Side-chain swaps in a nanobody against a helix-turn-helix domain protein

The target is a helix-turn-helix domain protein: MTIGKRIREVRLQNDMSLRDFAELIEVTDTAVMEWEKGISNIPFVCAIEIADRFDVKLNWLAGLED

The starting nanobody, numbered sequentially rather than by an antibody scheme: QVQLQESGGGLVQAGGSLRLSCAAAGRIDSDYFMGWFRQAPGKEREFVGTMLLINGKIYYADSVKGRFIISRDNAKNTVYLQMNSLKPEDTAVYYCAAGDIYSGFLPEIGYWGQGTQVTVSS

Predicted structure:
Amino acid sequence: MTIGKRIREVRLQNDMSLRDFAELIEVTDTAVMEWEKGISNIPFVCAIEIADRFDVKLNWLAGLED
Amino acid sequence: QVQLQESGGGLVQAGGSLRLSCAAAGRIDSDYFMGWFRQAPGKEREFVGTMLLINGKIYYADSVKGRFIISRDNAKNTVYLQMNSLKPEDTAVYYCAAGDIYSGFLPEIGYWGQGTQVTVSS
Repeated sequence: MTIGKRIREVRLQNDMSLRDFAELIEVTDTAVMEWEKGISNIPFVCAIEIADRFDVKLNWLAGLED
Repeated sequence: QVQLQESGGGLVQAGGSLRLSCAAAGRIDSDYFMGWFRQAPGKEREFVGTMLLINGKIYYADSVKGRFIISRDNAKNTVYLQMNSLKPEDTAVYYCAAGDIYSGFLPEIGYWGQGTQVTVSS
């Protein structure tokens, strides 16, 4: 599973729209959409913020662990 | 340009402790992170922990939380990894990493040290 698919899984497990998710972590909904589709790579600070706010493992999010 | 040099690796018994150091040469801006990754034989390099230099916020992988402590010596431009209660599964080459916090997450992290071996015997 790609990093983008795992970001999408975190967002959907929390019942959040792209806009609500983006607003929470202080980015644009376009940025989140691009990460989820693999168009752009998520910035390091954003990956940490998602892991911290949603209590998910960063290594899982990055695809380094199942 | 930043150059990173790790030190402090070695052989230790399970339950023991080691302290790794990462000295940075060159300019480290406040919008950088400095952190630690590790790679066990035959596995992908994995995140261990990091410090965001702008506010000092520290984040750890779940597998090391409560056992590993990251600290910084601003005067020496050095970040430390205090590893306590070591387990055989902590055996790996440990890498210091640094980069702009707005850089992409792996593989786009900009600066890496050469690695230092940590071996934990049972």

All structures and binding effects described here are computed predictions, not measurements.

What does Y59F+Y102P do to the starting binder?

Prediction: The mutant is inferior by the score, so the start remains the working design. Binder Y59 in CDR2 originally lies against target I48 and D52, and Y102 in CDR3 against target V45. The mutant has no reliable pose. Proline may distort CDR3, but its effect is not isolated.

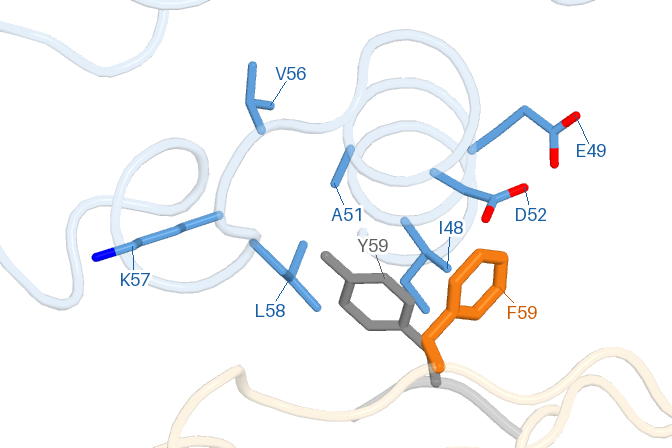
Y59F near target I48, D52 and L58, with the old side chain gray, the new one orange and target residues blue. Here and below, any dashes link polar atoms that lie close in one sampled model; some don't hold up in repeat predictions, and the text doesn't count them.

How does G104F+L106I, in CDR3, compare?

Prediction: It is inferior by the score and is dropped. Before the swaps, binder G104 grazes target N41 through F44, while L106 meets target L64. A ring may crowd the space beside the glycine, though the mutant cannot be placed with confidence.

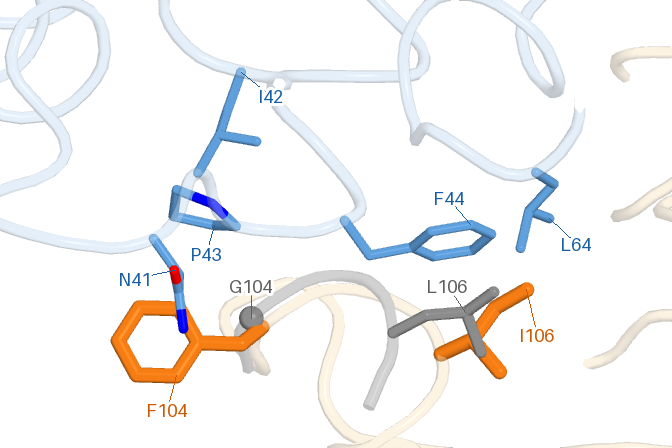
G104F+L106I with target N41 through F44 and L64.

What happens with F33L, in CDR1?

Prediction: By the score, this swap is inferior. Binder F33 rests against target F44. Leucine is also hydrophobic but lacks the flat aromatic face, which may matter here; its own contacts are uncertain.

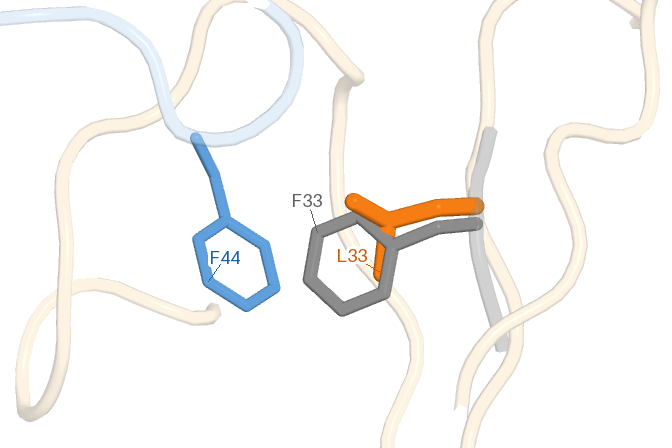
F33L beside target F44.

What about L52F, in CDR2?

Prediction: This mutant is superior by the score and becomes the working design. Binder L52 only brushes target V45 and I48, whereas F52 packs against both and reaches F44. The larger ring probably covers this hydrophobic helix surface more fully, outweighing a lost contact between binder Y59 and target D52.

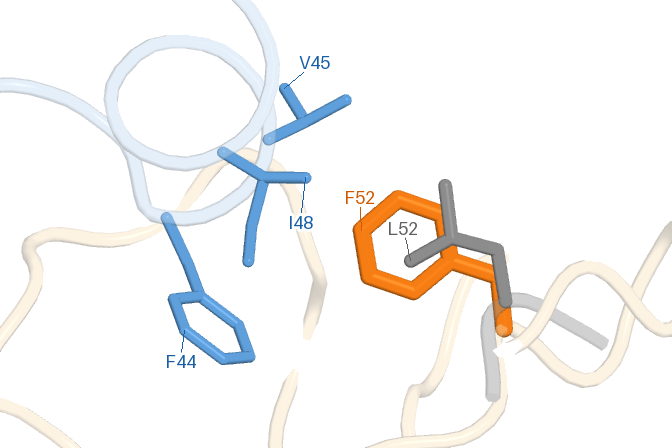
L52F with target F44, V45 and I48.

How does the working design respond to Y102L+G104E?

Prediction: The result is inferior by the score, with no dependable pose. The swaps remove the CDR3 ring touching target V45 and put a charge where glycine skims target N41 through F44. Either could be responsible.

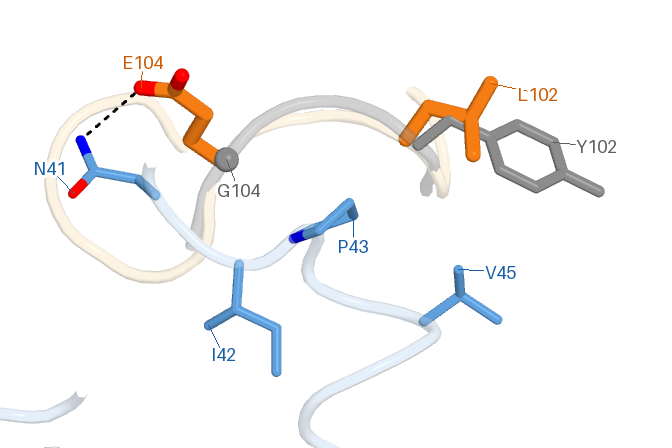
Y102L+G104E with target N41, I42, P43 and V45.

Where does F105M+E108T, in CDR3, stand?

Prediction: It is inferior by the score. Binder F105 nestles against target F44, L58 and A62 and makes backbone hydrogen bonds with N41 and I42, while binder E108 hydrogen-bonds to target N41. The new arrangement is unresolved, but methionine may fill the space less well, and threonine may be too short to reach.

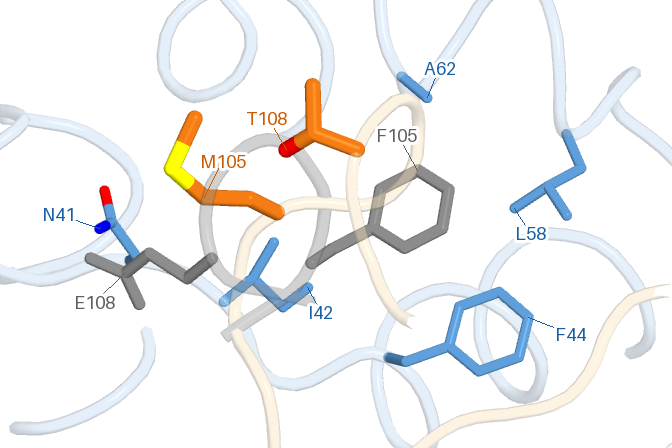
F105M+E108T with target N41, I42, F44, L58 and A62.

What does G104D do alone?

Prediction: The single swap is inferior by the score. Glycine's light contact with target N41 through F44 gives way to an uncertain pose. Both neighbors, binder S103 and F105, bond to the target backbone, so this stretch may depend on glycine's small size or flexibility.

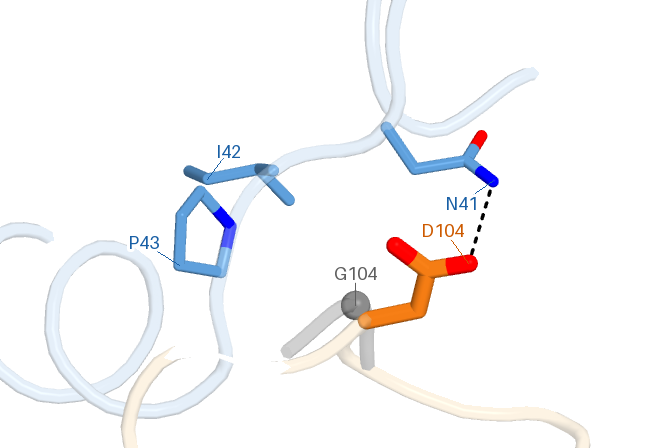
G104D beside target N41, I42 and P43.

How does F33V fare?

Prediction: It is far inferior by the score. Short, branched valine probably cannot replace the CDR1 ring against target F44, although there is no trustworthy structure to confirm this.

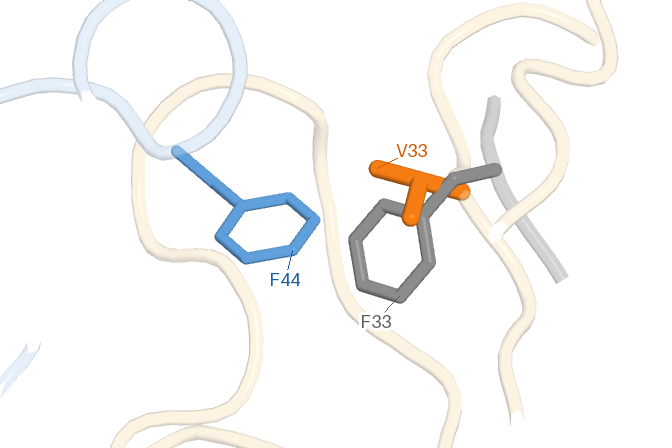
F33V beside target F44.

What follows from S103L+F105M?

Prediction: This CDR3 pair is inferior by the score and cannot be positioned reliably. In the working design, S103 shares a backbone hydrogen bond with target F44, which the binder's F105 ring also touches. Leucine could in principle keep that bond, so its bulk or the missing ring may be the cause. Neither F105M mutant isolates that swap.

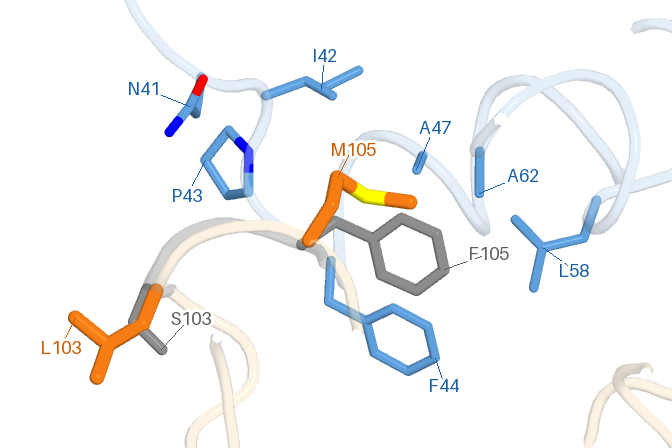
S103L+F105M with target N41 through F44, A47, L58 and A62.

What is the effect of F52L+G104R?

Prediction: By the score it is far inferior. Restoring binder L52 gives up the ring that covers target F44, V45 and I48, and arginine adds length and charge beside the target's N41 to P43 loop. Both plausibly contribute, though the new contacts are unknown.

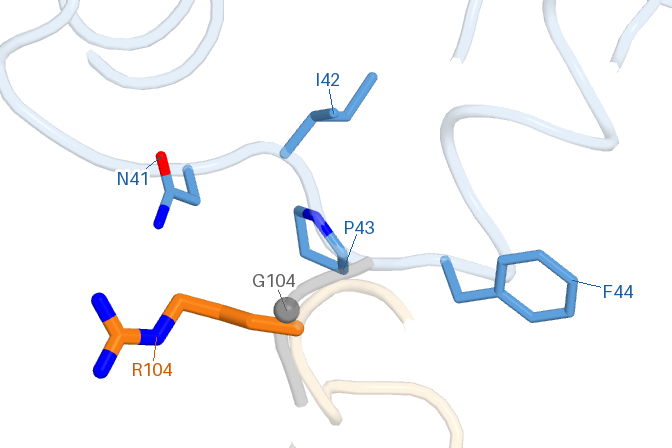
G104R with target N41 through F44.

And F33I+G104R?

Prediction: This mutant is also far inferior by the score, and its placement is unclear. It replaces both the ring against target F44 and the glycine beside the target loop. Since G104R again has a partner swap, its share cannot be separated.

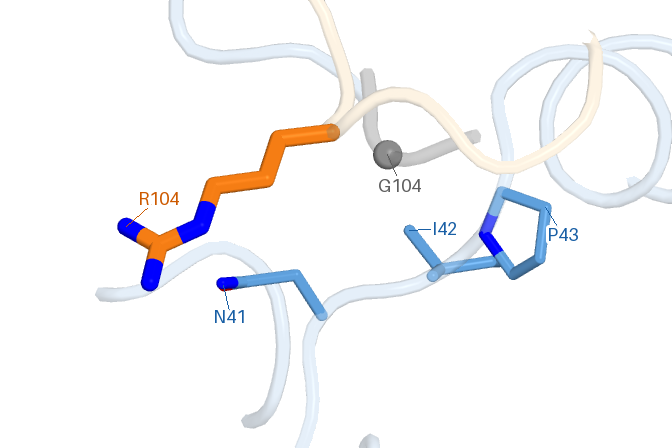
G104R with target N41, I42 and P43.

How does F33M compare?

Prediction: It is inferior by the score, by a wide margin, and yields no credible pose. Like leucine and valine, methionine is nonpolar yet does not substitute for binder F33. This suggests that target F44 favors an aromatic partner here.

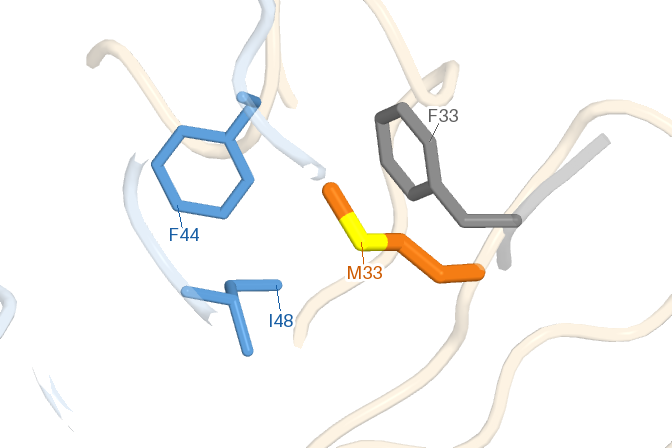
F33M with target F44 and I48.

What does T50P+Y59F, in CDR2, bring?

Prediction: The mutant is superior by the score, and both swaps join the working design. Binder T50 touches target F44, while P50 reaches L58 too. Binder residue 59 shifts its contact from target I48 to D52. Elsewhere, binder F47 gains packing against target N59, and binder I109 against target F44. Shedding hydroxyl groups may suit this largely nonpolar surface, but neither swap can take sole credit.

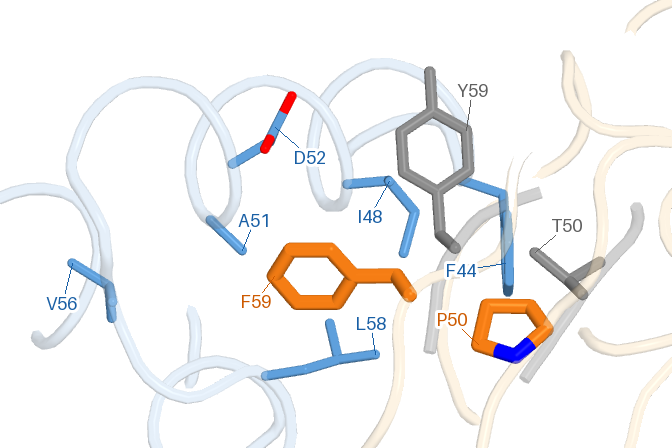
T50P+Y59F with target F44, I48, D52 and L58.

What comes of N55D+L106M?

Prediction: It is superior by the score and is carried forward as the working design. Binder residue 55 in CDR2 has no lasting target contact in either form, and M106 in CDR3 meets target L64 as leucine does. The contacts do not explain the gain.

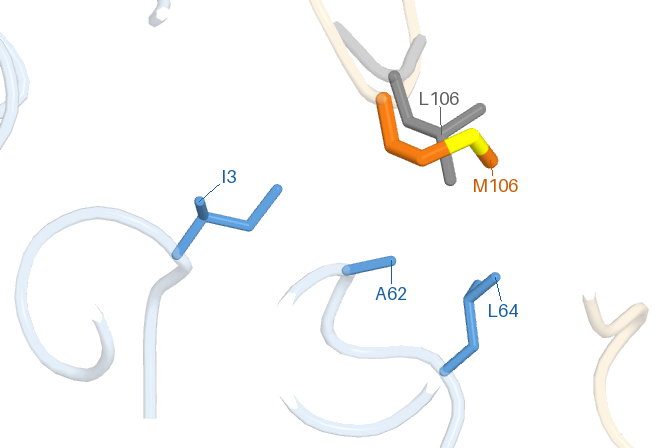
L106M with target I3, A62 and L64.

How does F105W fare?

Prediction: This swap is far inferior by the score. Binder F105 now sits among target I3, I42, F44, A47, L58 and A62. Tryptophan reaches target L61 but loses packing with I3 and I42 and the backbone hydrogen bonds to N41 and I42. Binder E108 and I109 also lose their packing against target N41 and F44, respectively. The bigger ring seems to displace CDR3, and a salt bridge gained between binder K57 and target D52 does not compensate.

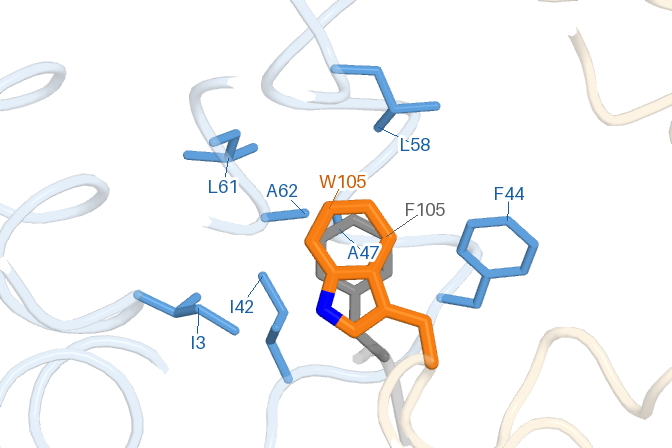
F105W among target I3, I42, F44, A47, L58, L61 and A62.

What happens with P50N+G104E?

Prediction: The pair is far inferior by the score. Binder N50 keeps target F44 but loses L58, while binder E104 touches and hydrogen-bonds to target N41. In the binder framework, E44 gains contact with target L64, but F47 loses packing against target N59 and A62. Binder I101 also loses its backbone bond to target F44. The added polar contact apparently comes at the expense of the surrounding fit.

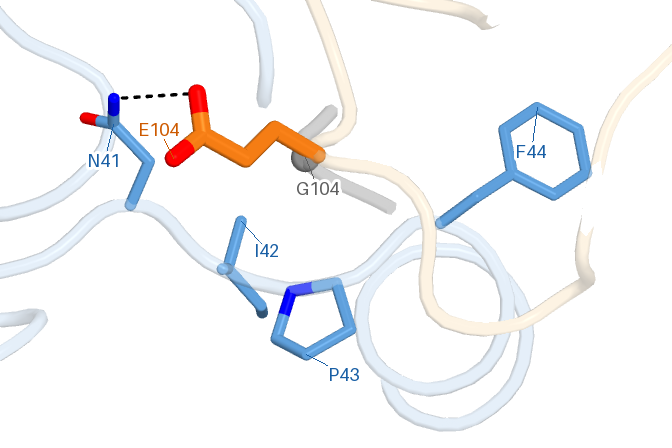
G104E with target N41 through F44.

Where does I101E+F105A, in CDR3, stand?

Prediction: By the score it is far inferior, and no convincing pose emerges. Binder I101 lies against target V45 and bonds to the backbone of F44 and V45. Glutamate would bring charge to that nonpolar spot, and alanine would leave the space around binder residue 105 mostly empty. Either could account for the drop.

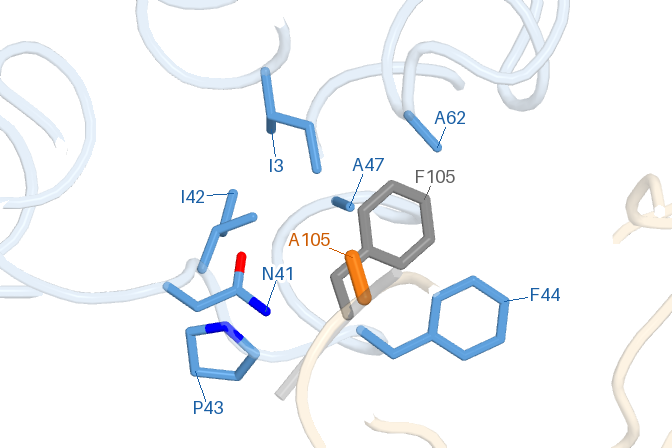
F105A with target I3, I42, F44, A47 and A62.

What does F33Y+E108Y do?

Prediction: The mutant is inferior by the score and is set aside. Binder Y33 still meets target F44, but Y108 has no steady contact to replace glutamate's hydrogen bond to target N41. Binder F105 loses its bond to N41 too. At target L64, binder P107 takes over from M106, and at target D52, a salt bridge from binder K57 replaces F59 packing. The losses at N41 are a plausible cause, though neither swap is isolated.

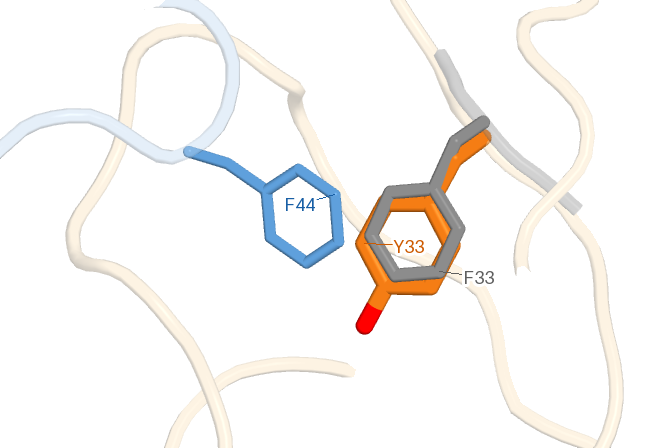
F33Y beside target F44.

The best design overall carries T50P+L52F+N55D+Y59F+L106M. It is far superior to the start by the score, and its interface is predicted with moderate confidence.

Its sequence is: QVQLQESGGGLVQAGGSLRLSCAAAGRIDSDYFMGWFRQAPGKEREFVGPMFLIDGKIFYADSVKGRFIISRDNAKNTVYLQMNSLKPEDTAVYYCAAGDIYSGFMPEIGYWGQGTQVTVSS

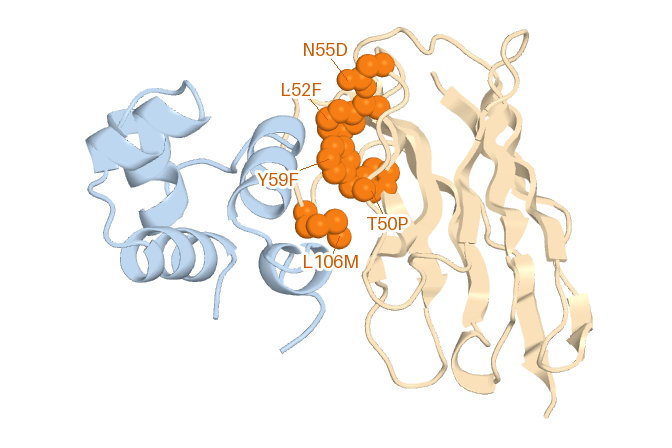
The whole final complex, with the target pale blue, the binder pale orange and side chains that differ from the start as orange spheres.

The predictions favor a binder that surrounds target F44 and its hydrophobic neighbors with well-fitted nonpolar side chains. Single swaps support phenylalanine at binder positions 33, 52 and 105. Proline at 50 with phenylalanine at 59 is favored as a pair, as is aspartate at 55 with methionine at 106. Framework F47 extends the packing, while CDR3 lies along target N41 to V45 through backbone hydrogen bonds from I101, S103 and F105, aided by E108.

For predicted binding, the changes to avoid are nonaromatic residues at binder position 33, a return to leucine at 52, tryptophan at 105, and charged or bulky replacements for G104. A new salt bridge or hydrogen bond does not appear to repay the loss of CDR3 backbone bonds and the packing around them.